# Editing a nanobody against ribosomal protein S24e

The target is 30S ribosomal protein S24e from a Nitrososphaerales archaeon.

Target sequence: MAFEVIEERENPLLNRREVICVFPDGAGKITRADVVKAVSEKFSVPSEQIIPISIKHSHGIRDITATVYIYKNLDDAKRQLPKHIILRLLPKEERKKLLEQQRKPKEEKKQ

Starting nanobody, numbered sequentially along its chain: QVQLQESGGGLVQAGGSLRLSCAASGSISDDDDMTWYRQAPGKQREWVATMITEHLNIYASSVEGRFTLSRDNAKNTVYLQMNSLKPEDTAVYYCNLRSPYGDYWGQGTQVTVSS

Here is the predicted structure of the unmutated complex.
């Protein structure tokens, strides 16, 4: 899968690596899962450490630009990132559990 | 290639209500989520609410209990019902669609709540 890393930086305050990639002709073809796989292979890091933050289209062209964070410690990601982003990345069971914890127990079992 | 169009903004007195709409040019699938953000002048963009699925919505604590998400699949539209509005809710409201293939944004709709 052809792509180009156009920006890479360490962010020691947030304990993460921040990467911006361009996937030529990727619009409608490259998914977030594909981005994770490509970054995992390129940087030799486990896929579970890779958080695909955004995929943006450049105006009028088929290239996509992906922003990806790489975390050695996923607890940092869970503390730092907006909860809707985290919920998308979690397995369905964990996602349900987290939402139940966030809503009070009064969101209740049926009687 | 999804296009989003927000509507329903305007001027309202404190305590009033508005319903924002976010219409998508194509079908919204179960793999998509729809999120409302808002941005007041001079402030960072703030997350407001996300429809994870039609039956699973999450809200920022500042709006929980006052704002409600809903969806009309026939119109490919997500709504944000805003009740008990406060001057602090004054902002441009943006909708965002996150699909497996990308992120799409609308142009924004202004909400102004006068005291």
């Amino acid at each position: 899968m052809a792509f180009e890393v156009i920006e890479e930086r360490e962010n020691p305050l947030l304990n993460r690596r921040e990467v911006i990639c361009v996937f030529p002709d990727g619009a409608g073809k490259i998914t977030r899962a594909d981005v994770v796989k490509a970054v995992s292979e390129k940087f030799s890091v486990p896929s579970e450490q890779i958080i695909p933050i955004s995929i943006k289209h450049s105006h009028g062209i088929r290239d996509i630009t992906a922003t990806v964070y790489i975390y050695k410690n996923l607890d940092d990601a869970k503390r730092q990132l907006p909860k809707h982003i985290i919920l998308r990345l979690l397995p369905k069971e964990e996602r349900k559990k987290l939402l139940e914890q966030q809503r009070k127990p009064k969101e209740e079992k049926k009687q | 290639q999804v296009q989003l169009q927000e509507s329903g903004g305007g001027l309202v007195q404190a305590g009033g209500s508005l319903r924002l709409s976010c219409a998508a040019s194509g079908s919204i699938s179960d793999d998509d989520d729809m999120t409302w953000y808002r941005q007041a002048p001079g402030k960072q963009r703030e997350w407001v609410a996300t429809m994870i699925t039609e039956h699973l919505n999450i809200y920022a604590s500042s709006v929980e209990g006052r704002f409600t998400l809903s969806r009309d699949n026939a119109k490919n539209t997500v709504y944000l019902q805003m009740n008990s509005l406060k001057p602090e809710d004054t902002a441009v409201y943006y909708c965002n669609l996150r699909s497996p293939y990308g992120d799409y944004w609308g142009q924004g709709t202004q909400v102004t709540v006068s005291s």

All structures and binding effects described here are computed, and none has been measured.

## CDR2, CDR3 and their neighbours

The binder's I58 in CDR2 rests against target H84 and L87. Its R98 in CDR3 lies against target R32 and R88 and hydrogen-bonds to the backbone of target P52 and I53. What do I58Y and R98W do together?

Result: Predicted affinity increases greatly, and this candidate becomes the parent, the best design so far and the base for further edits. Y58 keeps the old contacts and adds target L99, while W98 packs against both arginines. Removing a positive charge from between them probably helps, though the edits are not tested separately.

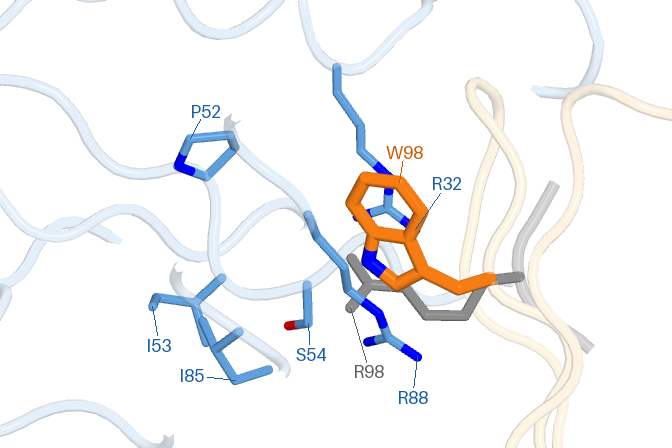
R98W beside target R32, P52, I53 and R88, with the old side chain gray, the new one orange and target residues blue. Dashes in these pictures mark polar contacts in a single prediction; some don't hold up in repeat predictions, and the text doesn't count them.

The binder's S99 hydrogen-bonds to target R32 through its backbone. How does S99W fare?

Result: It ranks far worse than the parent. The backbone bond survives, but binder N96 loses a hydrogen bond to target R88. The bulky ring may disturb the loop without gaining a partner.

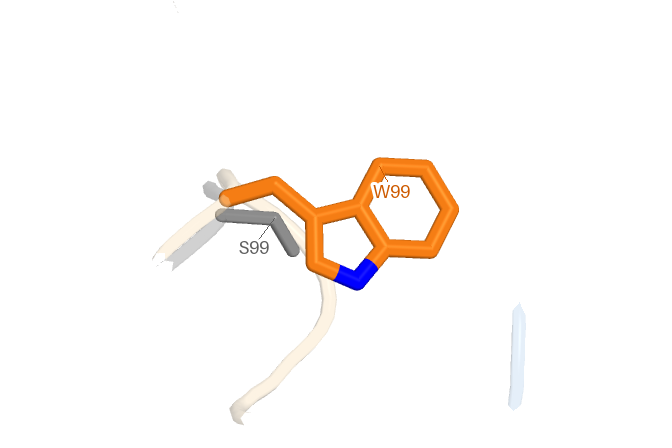
S99W, with no target residue close enough to be drawn.

Binder L56 in CDR2 touches target K96 and L99. What if L56P is combined with S99P, at the serine bonded to target R32?

Result: The candidate is predicted to bind far worse, and it cannot be placed reliably on the target. Proline restricts the backbone and lacks an amide hydrogen, so either edit might distort its loop.

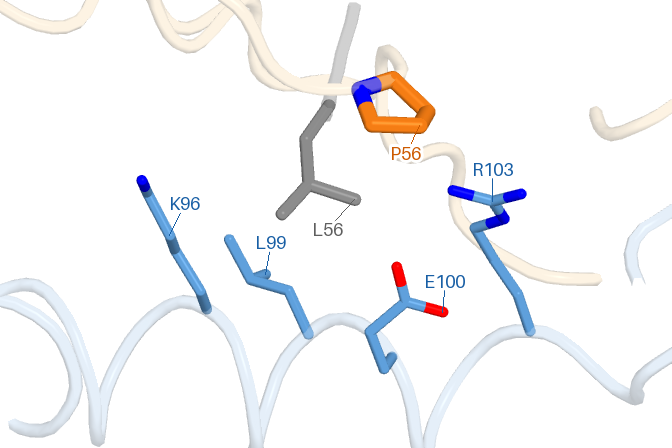
L56P near target K96, L99, E100 and R103.

In CDR1, binder D33 forms a salt bridge with target R95. In CDR3, Y101 lies along target G28, K29, I30 and T31, with a backbone hydrogen bond to target H57. What follows from D33F with Y101E?

Result: Predicted affinity decreases. The binder shifts, F33 packs against target R88 and R95, and E101 only grazes the target. The loss of either the tyrosine's broad surface or the salt bridge could be responsible.

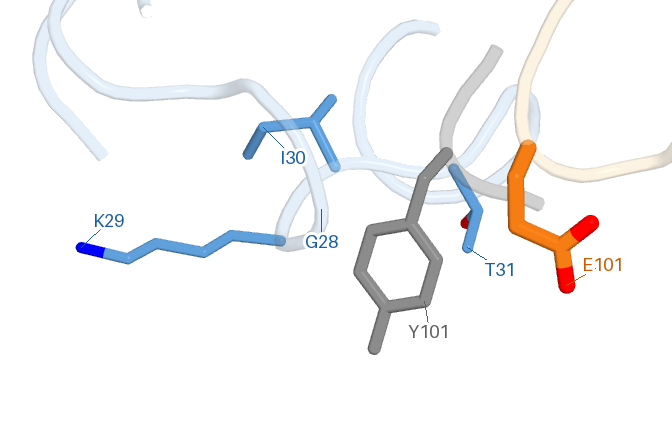
Y101E beside target G28, K29, I30 and T31.

Binder T35 in CDR1 hydrogen-bonds to target R88. What happens when T35Y accompanies S99Y, again at the serine bonded to target R32?

Result: The pair ranks far worse, with no dependable binding pose. Both edits replace small side chains with rings, so crowding at either site is plausible.

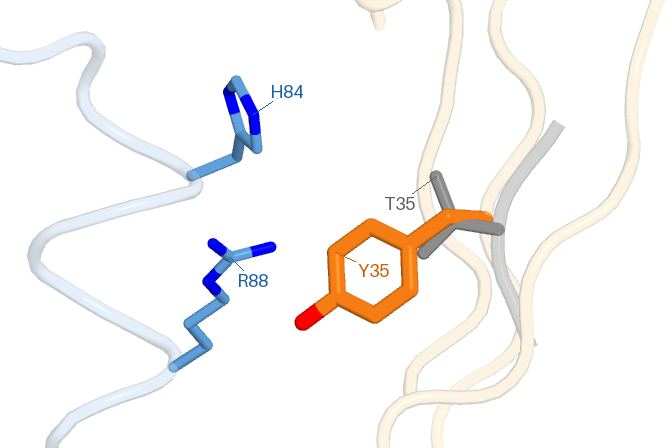
T35Y near target H84 and R88.

Binder Y58 contacts target H84, L87 and L99, and the backbone of binder G102 hydrogen-bonds to target R32. How do Y58F and G102A compare with the parent?

Result: Predicted affinity is about the same, and the parent stays. F58 still touches target H84 and L87, and A102 keeps the backbone bond, although some contacts with target H57 lapse. The hydroxyl at position 58 appears dispensable.

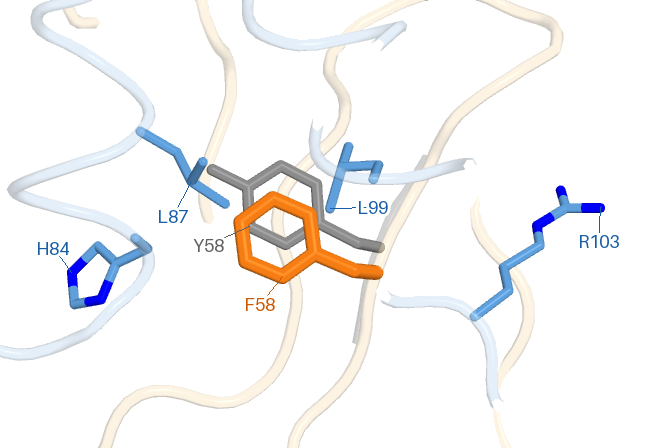
Y58F among target H84, L87, L99 and R103.

Next door in CDR2, binder Y59 has no lasting contact with the target. What does Y59F do?

Result: The ranking is essentially unchanged, so the edit is not kept. F59 makes no stable contact either, which probably explains why the hydroxyl matters little.

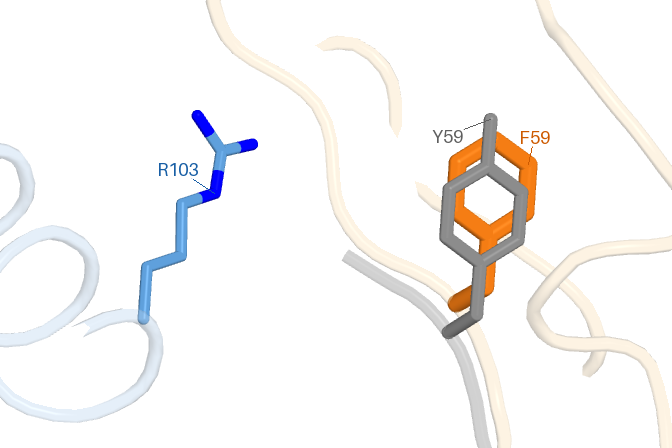
Y59F with target R103.

## The CDR3 tip and the target's T31 and R32

Binder P100 sits against target T31 and shares a backbone-to-backbone hydrogen bond with target R32. What is the effect of P100H?

Result: This candidate is predicted to bind better and becomes the parent. H100 keeps both interactions. Binder W98 now also reaches target P52 and I55, and binder D103 packs against I55, though links from binder G102 and D103 to target R32 are lost. Releasing proline's constraint may let the loop settle against the target's strands.

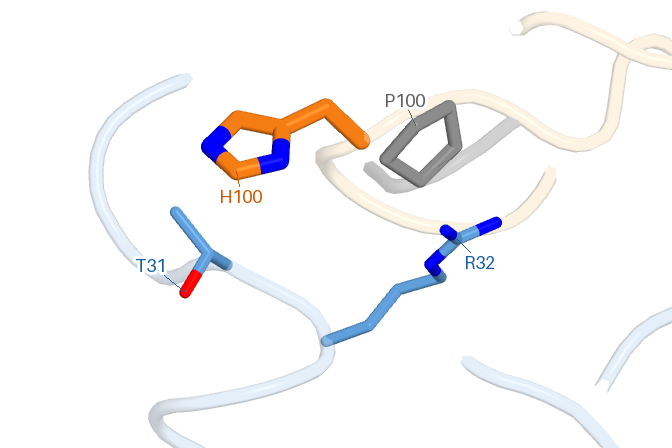
P100H beside target T31 and R32.

With H100 now holding those contacts to target T31 and R32, what does H100W change?

Result: It ranks about level with the parent, which keeps H100. W100 makes the same contacts, and binder D103 gains a salt bridge to target R88. This fits the idea that replacing proline matters more than ring size.

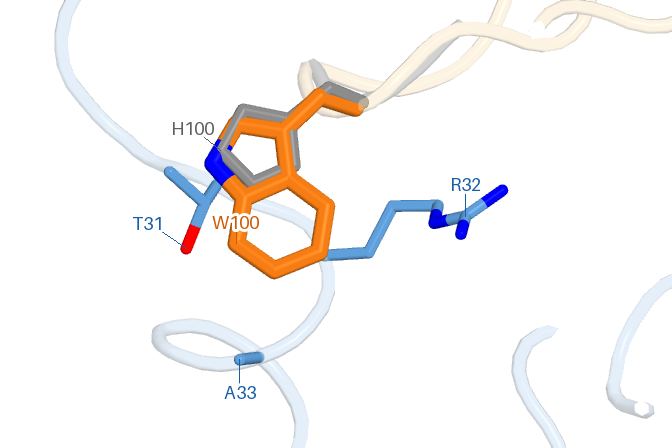
H100W beside target T31, R32 and A33.

## The loops around the target's R32, L87 and R88

Binder D33 still forms its salt bridge with target R95. How does D33T perform?

Result: Predicted affinity increases, and T33 is carried into the new parent. It hydrogen-bonds to target R95 and packs against R88. The binder shifts, bringing its T50 onto target H84, its I52 onto target L87 and its D31 backbone to target R95, while some contacts with target K92 and K96 go. A small polar residue may allow a better fit that outweighs the lost charge pair.

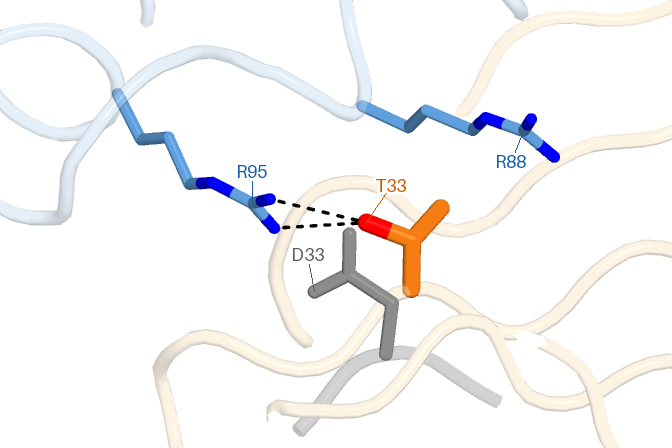
D33T near target R88 and R95.

Binder S99 continues to meet target R32 through its backbone. What happens with S99G, which removes the side chain?

Result: Predicted affinity hardly moves, and serine stays. G99 keeps the bond, and the backbones of binder D31 and W98 also bond to target R32. Set beside S99W, this suggests that the position works through its backbone and suits a small residue.

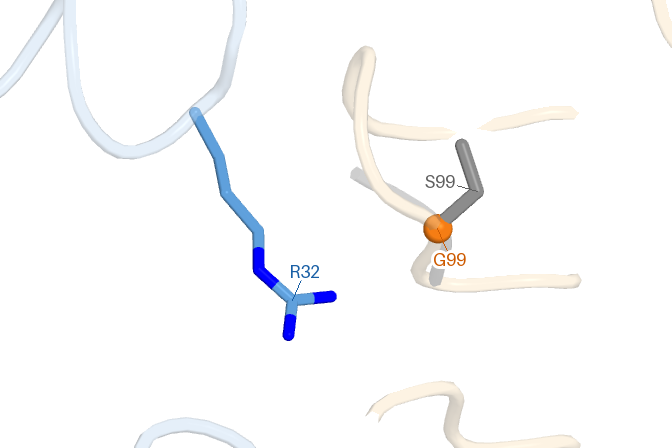
S99G beside target R32.

Binder W98 now touches target R32, P52, S54, I55, R88 and L89, and hydrogen-bonds to the R88 backbone. How does W98F compare?

Result: The two rank about equally, and W98 remains. F98 retains only the packing with target R32, R88 and L89, which suggests that an aromatic ring against these residues supplies most of the benefit.

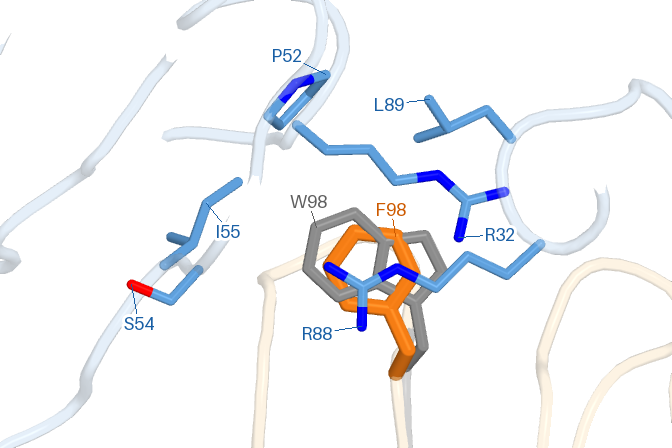
W98F among target R32, P52, S54, I55, R88 and L89.

In the current pose, binder Y58 rests on target L87. What does Y58G do?

Result: Predicted affinity decreases sharply. G58 makes no lasting contact, and binder T33 loses its hydrogen bond to target R95. Since phenylalanine is tolerated here, hydrophobic cover for L87 is probably what matters, although glycine may also loosen the backbone.

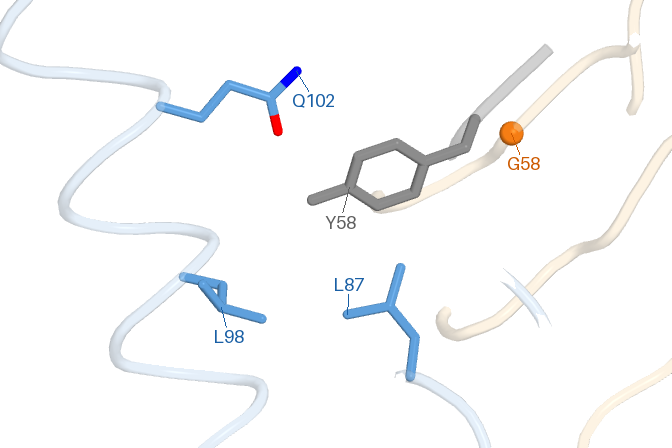
Y58G near target L87, L98 and Q102.

Binder W98 spans target R32, the P52 to I55 strand, R88 and L89. What about W98Y?

Result: The candidate is predicted to bind worse. Y98 touches target R32, R88 and L89, just as F98 does, so the contacts do not explain the difference. The hydroxyl may be buried without a good partner.

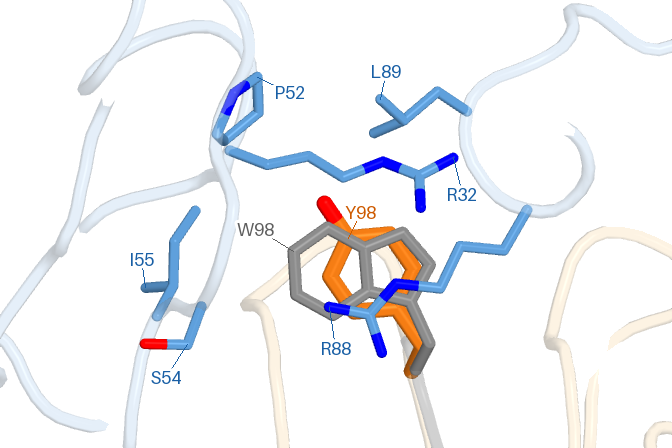
W98Y among target R32, P52, S54, I55, R88 and L89.

## CDR1 and the target's helical face

Binder T33 packs against target R88 and hydrogen-bonds to target R95. How does T33R fare?

Result: It ranks far worse, and no reliable pose emerges. A long, positive side chain beside two target arginines is likely to bring both repulsion and crowding.

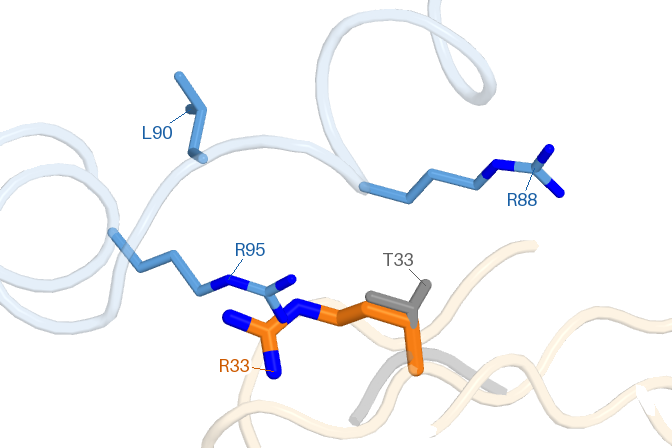
T33R laid onto the parent's pose, near target R88, L90 and R95.

Binder T35 now only brushes target H84. What is the effect of T35F?

Result: The candidate is predicted to bind far worse. F35 reaches target H84 and R88, but binder T33, T50 and W98 lose their packing with target R88, H84 and L89, respectively. The ring seems to wedge its neighbours away, which may also bear on the earlier candidate containing T35Y.

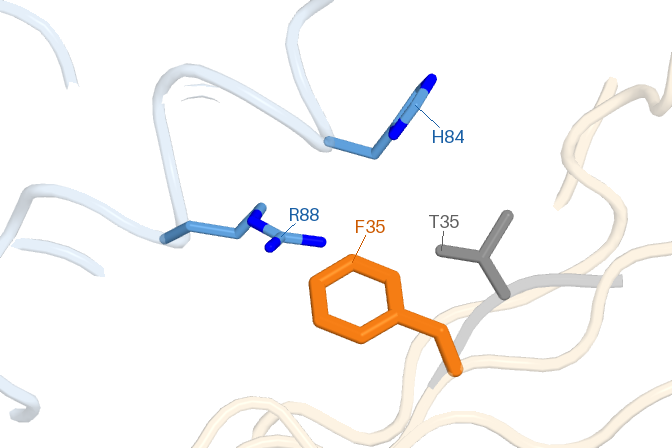
T35F beside target H84 and R88.

## What the target wants

The best design carries D33T, I58Y, R98W and P100H. It is predicted to bind far better than the start, and its interface is modelled with confidence.

Final sequence: QVQLQESGGGLVQAGGSLRLSCAASGSISDDDTMTWYRQAPGKQREWVATMITEHLNYYASSVEGRFTLSRDNAKNTVYLQMNSLKPEDTAVYYCNLWSHYGDYWGQGTQVTVSS

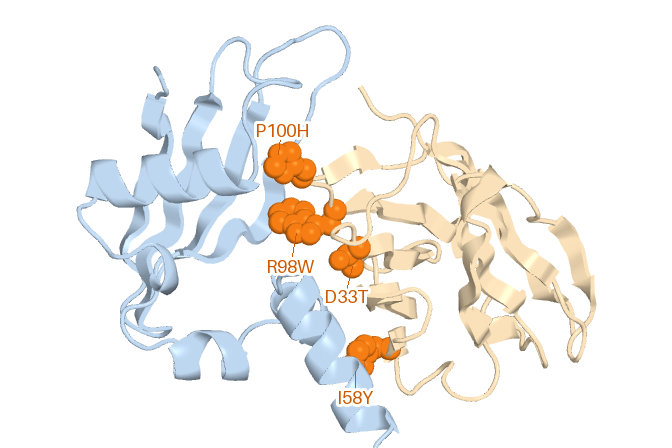
The final complex, with the target pale blue, the binder pale orange and side chains that differ from the start shown as orange spheres.

Against target R32, R88 and L89, the predictions favor tryptophan or phenylalanine at binder position 98, with tyrosine less suitable. They favor tyrosine or phenylalanine at binder position 58 to cover target L87, and threonine, small and polar, at binder position 33 beside target R88 and R95.

At the CDR3 tip, where the binder's backbone meets target R32, they favor serine or glycine at 99, and histidine or tryptophan over proline at 100. The model also places binder Y101 along target G28 to T31, binder D103 against target I55 and R88, binder Y37, W47 and T50 around target H84, and binder L56 against target L98, L99 and Q102. None of these binder residues is edited alone, so their individual worth is uncertain.

The predictions argue against positive charge near the target's arginines, bulky rings at binder positions 35 and 99, and removal of the side chain at 58.